A glycine, flanked by two histidines on a strand, lay in the middle of this site, where its lack of a side chain left the backbone open to a visitor. It belonged to our target, bacterial 6-carboxy-5,6,7,8-tetrahydropterin synthase. Every structure and every effect on binding here was a prediction model's presumably reasonable guess, and none was measured.

The target's sequence was: MDIFRAFTFEAAHMLPEVPEGHKCRRLHGHSFRAEIHVTGPVDEKGWVMDFAEITQAWQPLHNVLDHHYLNEVEGLENPTSENIARWIWERLKPELPGLSKIALHETCEAGCIYEGE

The starting design, a 93-residue minibinder, was: DDLDEEELEEFVKEQPIILAVLKFQVKKVKKLKKDGKDKEDYKKARKQVKEMIKDQIKEIKEVIKILKKRGNKEQVSRLTSRLSSYEKILKEL

Structure prediction before any mutation:
Amino acid sequence: MDIFRAFTFEAAHMLPEVPEGHKCRRLHGHSFRAEIHVTGPVDEKGWVMDFAEITQAWQPLHNVLDHHYLNEVEGLENPTSENIARWIWERLKPELPGLSKIALHETCEAGCIYEGE
Amino acid sequence: DDLDEEELEEFVKEQPIILAVLKFQVKKVKKLKKDGKDKEDYKKARKQVKEMIKDQIKEIKEVIKILKKRGNKEQVSRLTSRLSSYEKILKEL
Repeated sequence: MDIFRAFTFEAAHMLPEVPEGHKCRRLHGHSFRAEIHVTGPVDEKGWVMDFAEITQAWQPLHNVLDHHYLNEVEGLENPTSENIARWIWERLKPELPGLSKIALHETCEAGCIYEGE
Repeated sequence: DDLDEEELEEFVKEQPIILAVLKFQVKKVKKLKKDGKDKEDYKKARKQVKEMIKDQIKEIKEVIKILKKRGNKEQVSRLTSRLSSYEKILKEL
């Protein structure tokens, strides 16, 4: 059984691997939406886990990401959607062993789904 | 540079979010100064945030020129308001 919680954060980023002078090499700002998915068996209480545990695990990441310039966050020097999703996974997986998927939406129409290596 | 209509719309749409982020960053810089704990961290943060705001002012001015050529008065008005907001927070540094 797969459960999830969604979180939003607003952040700015720039993609440094795009050649200098390129149109895409500018500061971008997005309201990101992150779905944190956890999988596991349904227990005797009828749930996979308490949703509050997902929120607790997310809170330190929220404090680092929200209203920040992501390029200065350690590990996000090249903050593509793919790298942000991986960065989130690496920090949540130890706290949420059942972590199964990160769905990160950079816009309403575009995002990244990461299920681990 | 000649942004297409979609790129111009995206640029304008992103400005409120970028401004909110930079306002927060200015607030953090001011807190670092007030706390007085690490003078090098303050100098580094101030320089970087100041450059980011200056770059946005430059970009907005270029996009305003493009929008004026296309006769898009509504988006010119919106970006002129954003430009004023960026100039205000720059002065706080």

The binder's first helix lay across the target's strands, including Gly29, and reached the loop carrying target His67, His68 and Tyr69. Its second helix met target Leu27, Tyr69 and Glu72. Each swap changed the binder, and each trial began from the best design so far.

Trial 1 was Ile17→Lys + Phe24→Arg + Met52→Phe + Gln56→Asp. Ile17 had rested on target Gly29 and His30, Phe24 on His67 and His68, Met52 on Leu27 and Tyr69, and Gln56 on Leu27. The variant came out far behind in the prediction, with no dependable placement on the target. Putting charges at three packing positions may have been too costly, since charged groups resist losing their water.

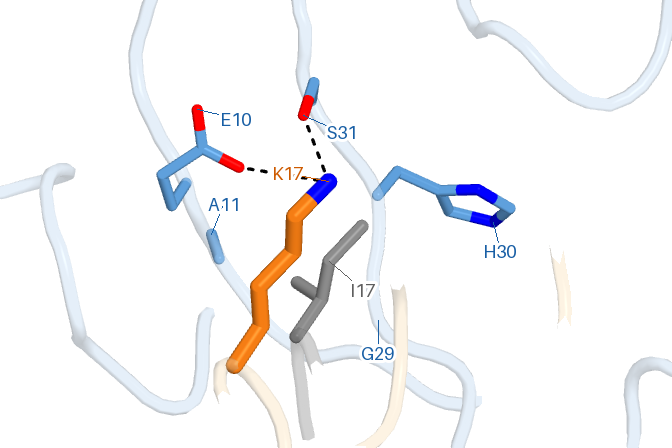
Ile17→Lys is shown near target Gly29 and His30, with the old side chain gray, the new one orange and target residues blue. The close-ups each come from a single predicted structure, whose polar contacts are dashed; the discussion ignores those that don't recur across predictions.

Trial 2 combined Ile17→Thr + Val21→Tyr + Phe24→His + Lys28→Asp. Beyond the contacts of Ile17 and Phe24, this involved Val21, nestled among target Ala11, Ala12, His67 and His68, and Lys28, hydrogen-bonded to His68. By the model, binding became much less likely, and the pose was uncertain. Tyrosine may have overfilled the valine's space, though any of the four swaps could have contributed.

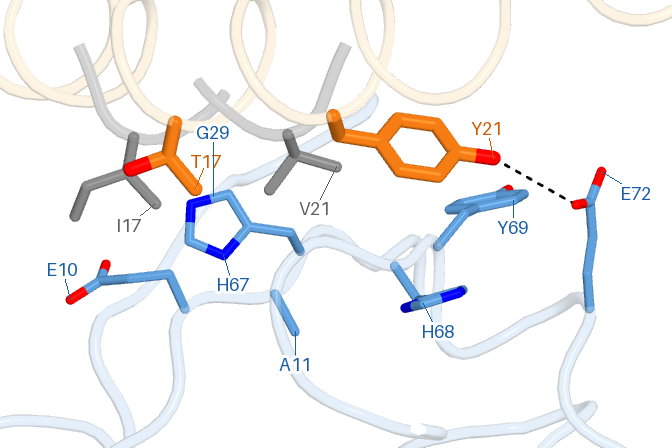
Val21→Tyr and Ile17→Thr appear with target Ala11, Gly29, His67 and His68.

Trial 3 brought Leu3→Val + Glu7→Arg + Glu14→Arg + Ile18→Val. Leu3 had no lasting contact, and Glu7 only grazed target Lys23. Glu14 had a salt bridge to target Arg26 and a hydrogen bond to His28, while Ile18 covered Leu27, His28 and Gly29. The set was computed to be strongly unfavorable. Arg14 hydrogen-bonded to target His30 instead, binder Glu59 took up Arg26, and Val18 reached only His28. Thinner packing and the charge reversals plausibly outweighed the new bonds.

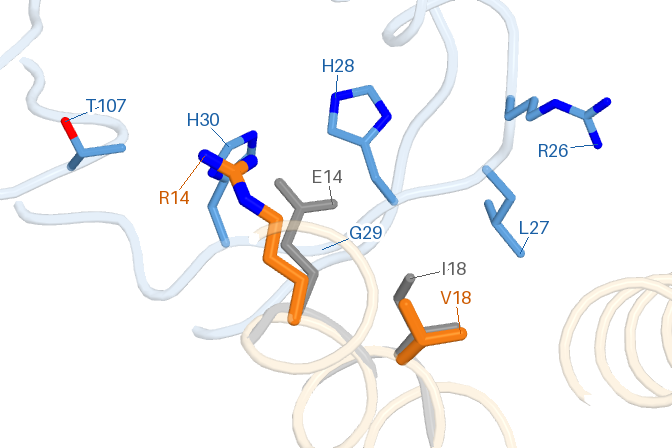
Glu14→Arg and Ile18→Val are drawn beside target Arg26, Leu27, His28 and His30.

Trial 4 paired Val21→Phe + Gln56→Glu, changing the valine beside the target's two alanines and the glutamine against its Leu27. This design fell far behind in the prediction, and the model could not settle on a pose. A ring in a tight space was one suspect, and a charge beside leucine was another.

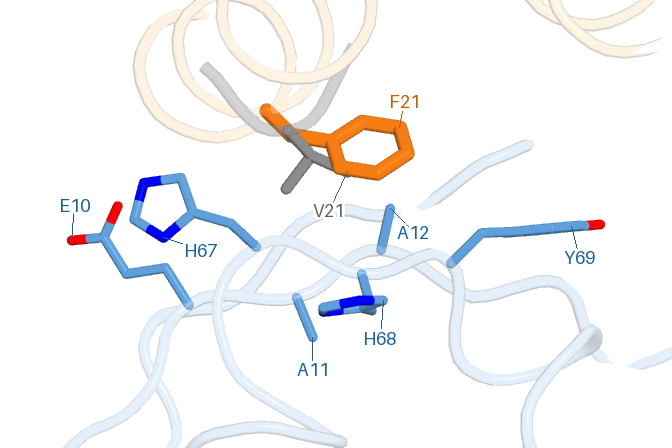
Val21→Phe is shown among target Ala11, Ala12, His67 and His68.

Trial 5 made Leu3→His + Glu7→Leu, at the loop position without a regular partner and the glutamate that brushed target Lys23. The pair was computed to be unfavorable. His3 found no partner either, and Leu7 still just skimmed Lys23, so the contacts did not explain the loss.

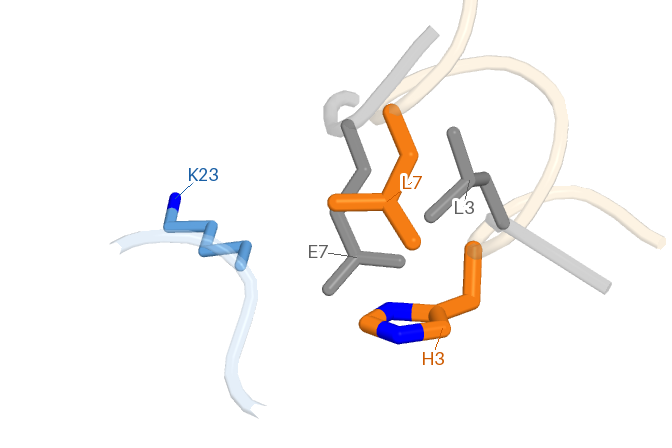
Glu7→Leu and Leu3→His are shown with target Lys23.

Trial 6 was Ala20→Gln + Val21→His. Ala20 had only light contact with target Glu10 and His67, next door to the closely packed valine. The result was much less likely to bind, by the model, and had no reliable pose. Both replacements were larger and more polar, which may have kept the helix from lying close.

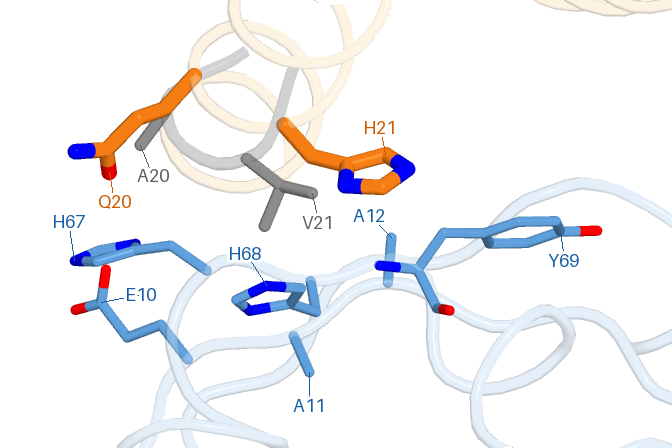
Val21→His and Ala20→Gln appear near target Glu10, Ala11, His67 and His68.

Trial 7 tried Glu7→Asp + Glu10→Phe + Ile17→Met + Phe24→Tyr. The binder's Glu7 and Glu10 had grazed target Lys23 and Arg26, respectively, while Ile17 lay over Gly29 and His30, and Phe24 over His67 and His68. The prediction put it far behind. Yet Asp7 formed a salt bridge with target Lys23, Phe10 leaned on His28, and Met17 spread to Glu10 and Ser31, although Tyr24 kept only His67. These contacts offered little explanation, and touching more of the target did not guarantee a better prediction.

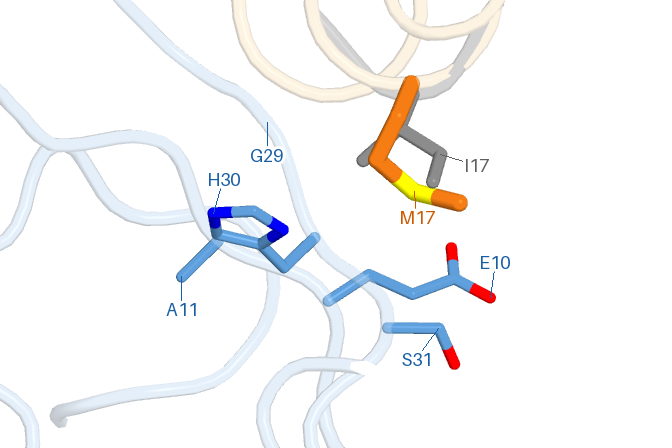
Ile17→Met is drawn against target Glu10, Gly29, His30 and Ser31.

Trial 8 joined Glu10→Asp + Glu14→Lys. Both binder glutamates had faced target Arg26, the first loosely and the second through a salt bridge, with a hydrogen bond to His28 besides. The change was computed to be highly unfavorable, leaving no trustworthy pose. As in trial 3, position 14 had turned positive near an arginine, so repulsion was a reasonable inference.

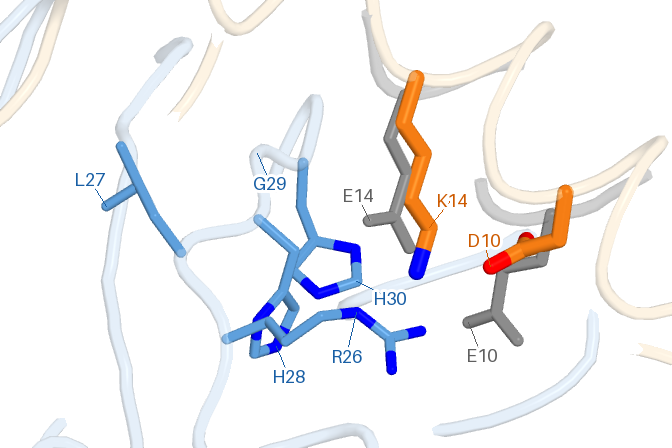
Glu14→Lys and Glu10→Asp are shown by target Arg26 and His28.

Trial 9 was Val21→Gln + Gln56→Val, again at the residues touching the target's alanine pair and its Leu27. By the model, this binder was far less likely to bind, and its position was unresolved. Glutamine may have pushed a polar amide into a space suited to a small hydrocarbon.

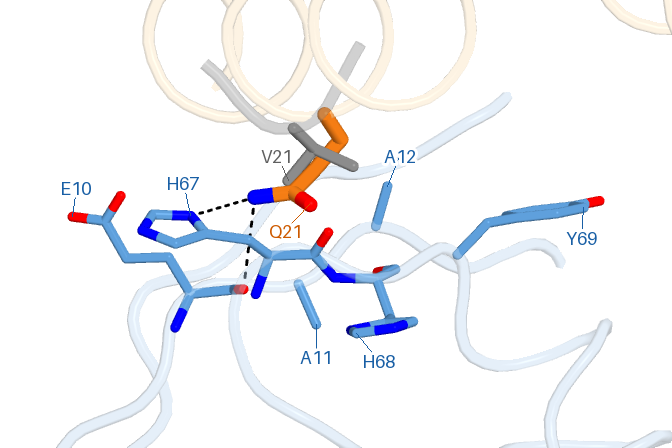
Val21→Gln appears among target Ala11, Ala12, His67 and His68.

Trial 10 made Asp1→Glu + Phe11→Arg + Glu14→Asp + Val21→Tyr. Asp1 had stayed clear of the target, Phe11 and Glu14 had both engaged target Arg26, and Val21 filled its usual niche. The design came out a long way behind in the prediction, without a credible pose. Bulk at position 21 was again a possible cause, as was setting one arginine against another.

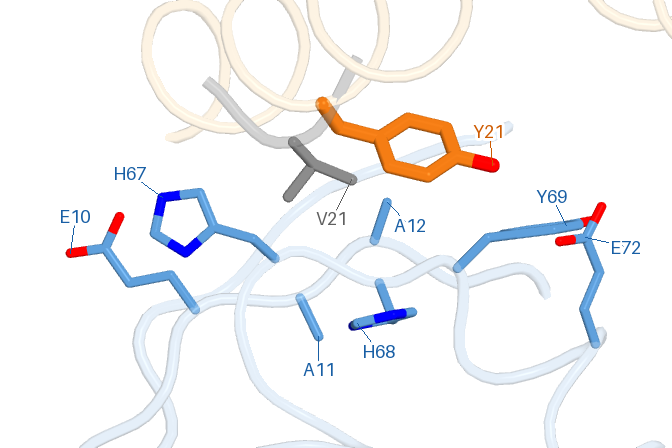
Val21→Tyr is shown with target Ala11, Ala12, His67, His68 and Tyr69.

Trial 11 combined Glu14→Ser + Pro16→Arg + Gln25→Met + Gln48→Lys. Glu14 had held target Arg26 and His28, and Pro16 had no steady partner. Gln25 had hydrogen-bonded to the backbone of target His67, and Gln48 to Glu72. This set was computed to be favorable, and all four swaps were carried forward.

Ser14 now hydrogen-bonded to the backbone of target Gly29, and Arg16 formed a salt bridge with target Glu10. Met25 lay against target Tyr69, as did Lys48, which also paired with Glu72. Binder Ile17 gained target Glu10 and Val21 gained Tyr69, while Gln56 drew back from Leu27. Positive charges facing two acids, more nonpolar cover for the tyrosine and removal of a proline from a helix could all have helped, but none was tested alone.

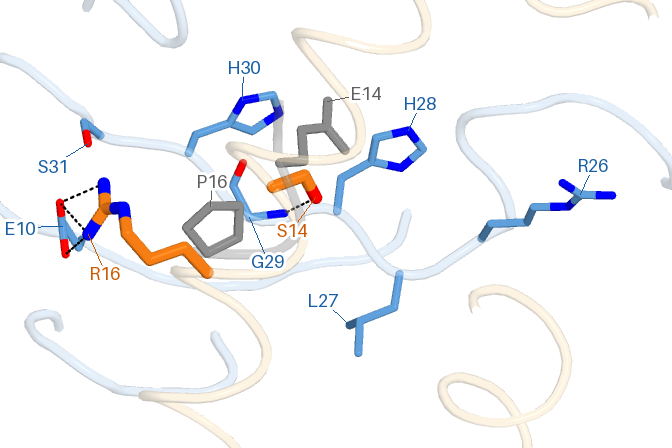
Glu14→Ser and Pro16→Arg are drawn with target Glu10, Arg26, His28 and Gly29.

Trial 12 put Ser14→His + Ile17→Asn + Ala20→Phe + Phe24→His into the new best design so far. There, Ser14 bonded to target Gly29, Ile17 covered Glu10, Ala11, Gly29 and His30, Ala20 brushed His67, and Phe24 rested on His68. Binding was much less likely, by the model. His14 kept the backbone bond, Phe20 gained little, and His24 shifted to target His67. Asn17 hydrogen-bonded to target Glu10 and Ser31, but Arg16 lost its salt bridge. The new polar contacts perhaps failed to repay that loss and the missing isoleucine.

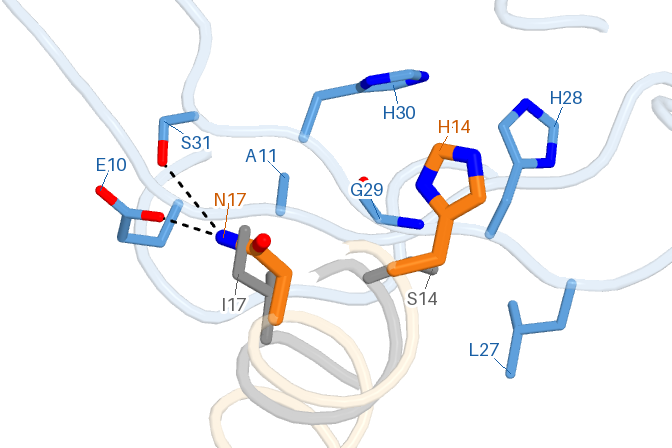
Ile17→Asn and Ser14→His appear beside target Glu10, His28, Gly29 and Ser31.

Trial 13 was Ile18→Asn + Ala20→Glu + Gln56→Tyr + Glu59→Gln. Ile18 had sat on target Leu27 and His28, Ala20 and Gln56 had skimmed His67 and Leu27, and Glu59 had a salt bridge to Arg26 in this design. The combination was computed to be very unfavorable. Asn18 bonded to the target's backbone and Tyr56 settled on its Leu27, but Gln59 merely touched Arg26, and Ser14 lost its bond to Gly29. Glu20 bonded to target His67 while crowding the target's Glu10. That repulsion and the lost interactions probably outweighed the gains.

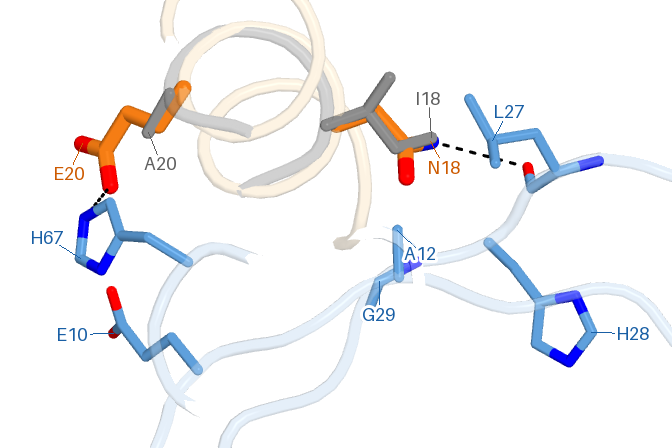
Ile18→Asn and Ala20→Glu are shown near target Glu10, Leu27, Gly29 and His67.

Trial 14 brought Ile17→Val + Phe24→Ile + Met52→Phe + Glu59→Phe. The old residues had contacted, in turn, the target's Gly29 patch, His68, Leu27 with Tyr69, and Arg26. The variant came out behind in the prediction. Val17 no longer reached target His30, Ile24 moved to His67, Phe52 kept the methionine's partners, and Phe59 lay on Arg26 without a charge to offer. Binder Lys48 also lost its packing against target Glu72. Shorter reach and a missing salt bridge may have accounted for the decline.

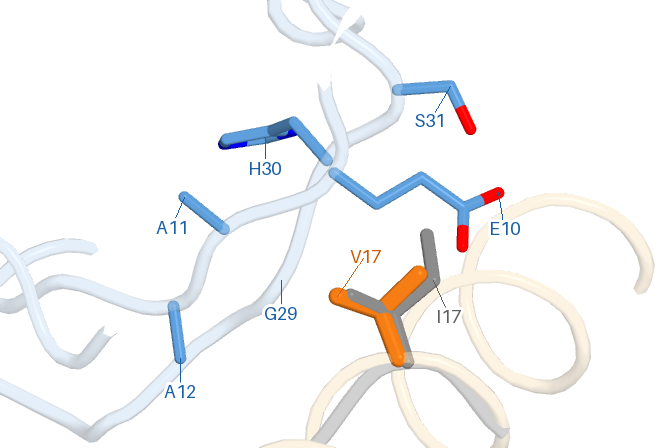
Ile17→Val is drawn with target Glu10, Ala11, Gly29 and His30.

Trial 15 made Arg16→Leu + Ile17→Asp + Val21→Ile + Glu59→Gln. Arg16 and Glu59 had formed salt bridges with target Glu10 and Arg26, while Ile17 and Val21 had packed at the center. By the model, the design was far less likely to bind, and no convincing pose emerged. With both bridges removed and an acid placed near target Glu10, the modest enlargement at position 21 could not be judged separately.

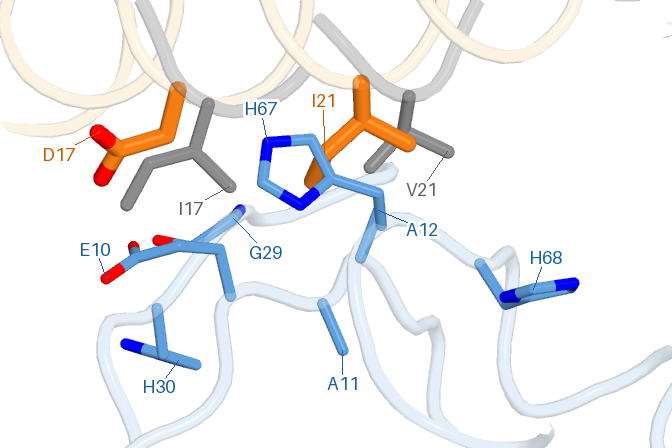
Val21→Ile and Ile17→Asp appear with target Glu10, Ala11, Gly29 and His67.

Trial 16 paired Ile17→Glu + Phe24→Leu, replacing the isoleucine over target Gly29 and its neighbors, and the ring on target His68. It finished well behind in the prediction, by a large margin. Glu17 lay against the target's Glu10 and lost Ala11, Leu24 moved to His67, and the salt bridge from binder Arg16 disappeared. An acid pressed against an acid seemed the likeliest trouble.

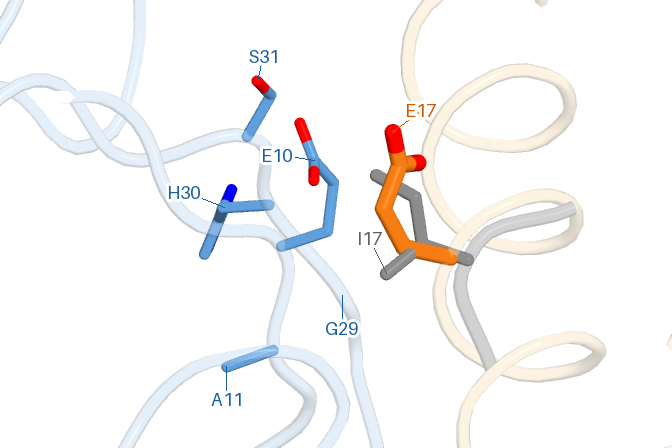
Ile17→Glu is shown against target Glu10, Gly29 and His30.

Trial 17 was Lys13→His + Phe24→Asn. Lys13 had made no lasting contact, and Phe24 had rested on target His68. The pair was computed to be favorable, and both swaps were kept. His13 hydrogen-bonded to target Ser31, and Asn24 to the backbone of His67. Adding these bonds while sparing the central packing probably helped, though their separate contributions were unknown.

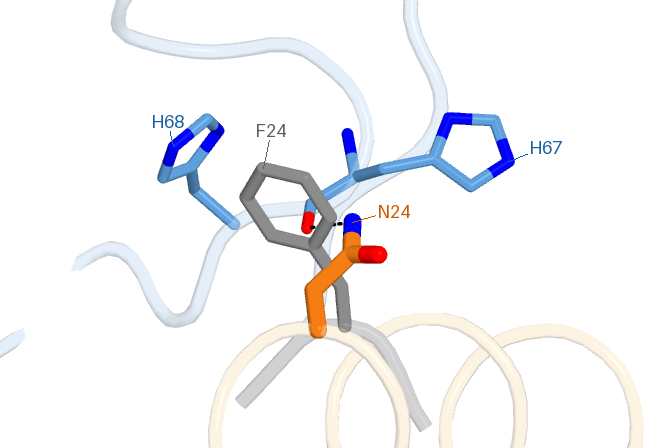
Phe24→Asn is drawn beside target His67 and His68.

That design was the best overall, ahead of the start in the prediction and with a confidently modelled interface. It carried Lys13→His + Glu14→Ser + Pro16→Arg + Phe24→Asn + Gln25→Met + Gln48→Lys.

Its sequence was: DDLDEEELEEFVHSQRIILAVLKNMVKKVKKLKKDGKDKEDYKKARKKVKEMIKDQIKEIKEVIKILKKRGNKEQVSRLTSRLSSYEKILKEL

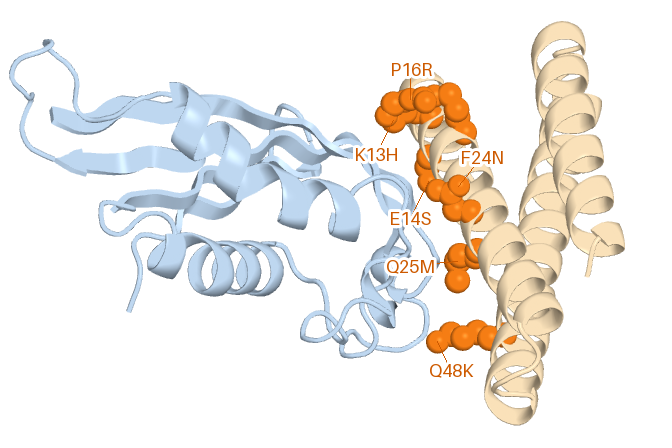
The whole final complex is shown with the target pale blue, the binder pale orange and the side chains that differ from the start as orange spheres.

So what did this target want? The predictions favored a nonpolar center on the binder: Ile17 over target Gly29 and His30, Ile18 on Leu27 and His28, and a small Val21 against Ala11, Ala12 and the His67 loop. Every trial that altered one of these three fell behind, though always with other swaps present. Binder Met25 and Met52 extended that surface over target Tyr69 and Leu27.

Around the center, the predictions favored hydrogen bonds, from binder His13 to target Ser31, Ser14 and Asn24 to the backbones of Gly29 and His67, and Lys28 to His68. They also favored matched charges, with binder Arg16 facing target Glu10, Lys48 facing Glu72, and Glu59 facing Arg26. The things to avoid, as far as these combined swaps could show, were bulky or polar residues at binder position 21, polar or shorter ones at 17 and 18, acids next to the target's Glu10, and positive charges aimed at its Arg26.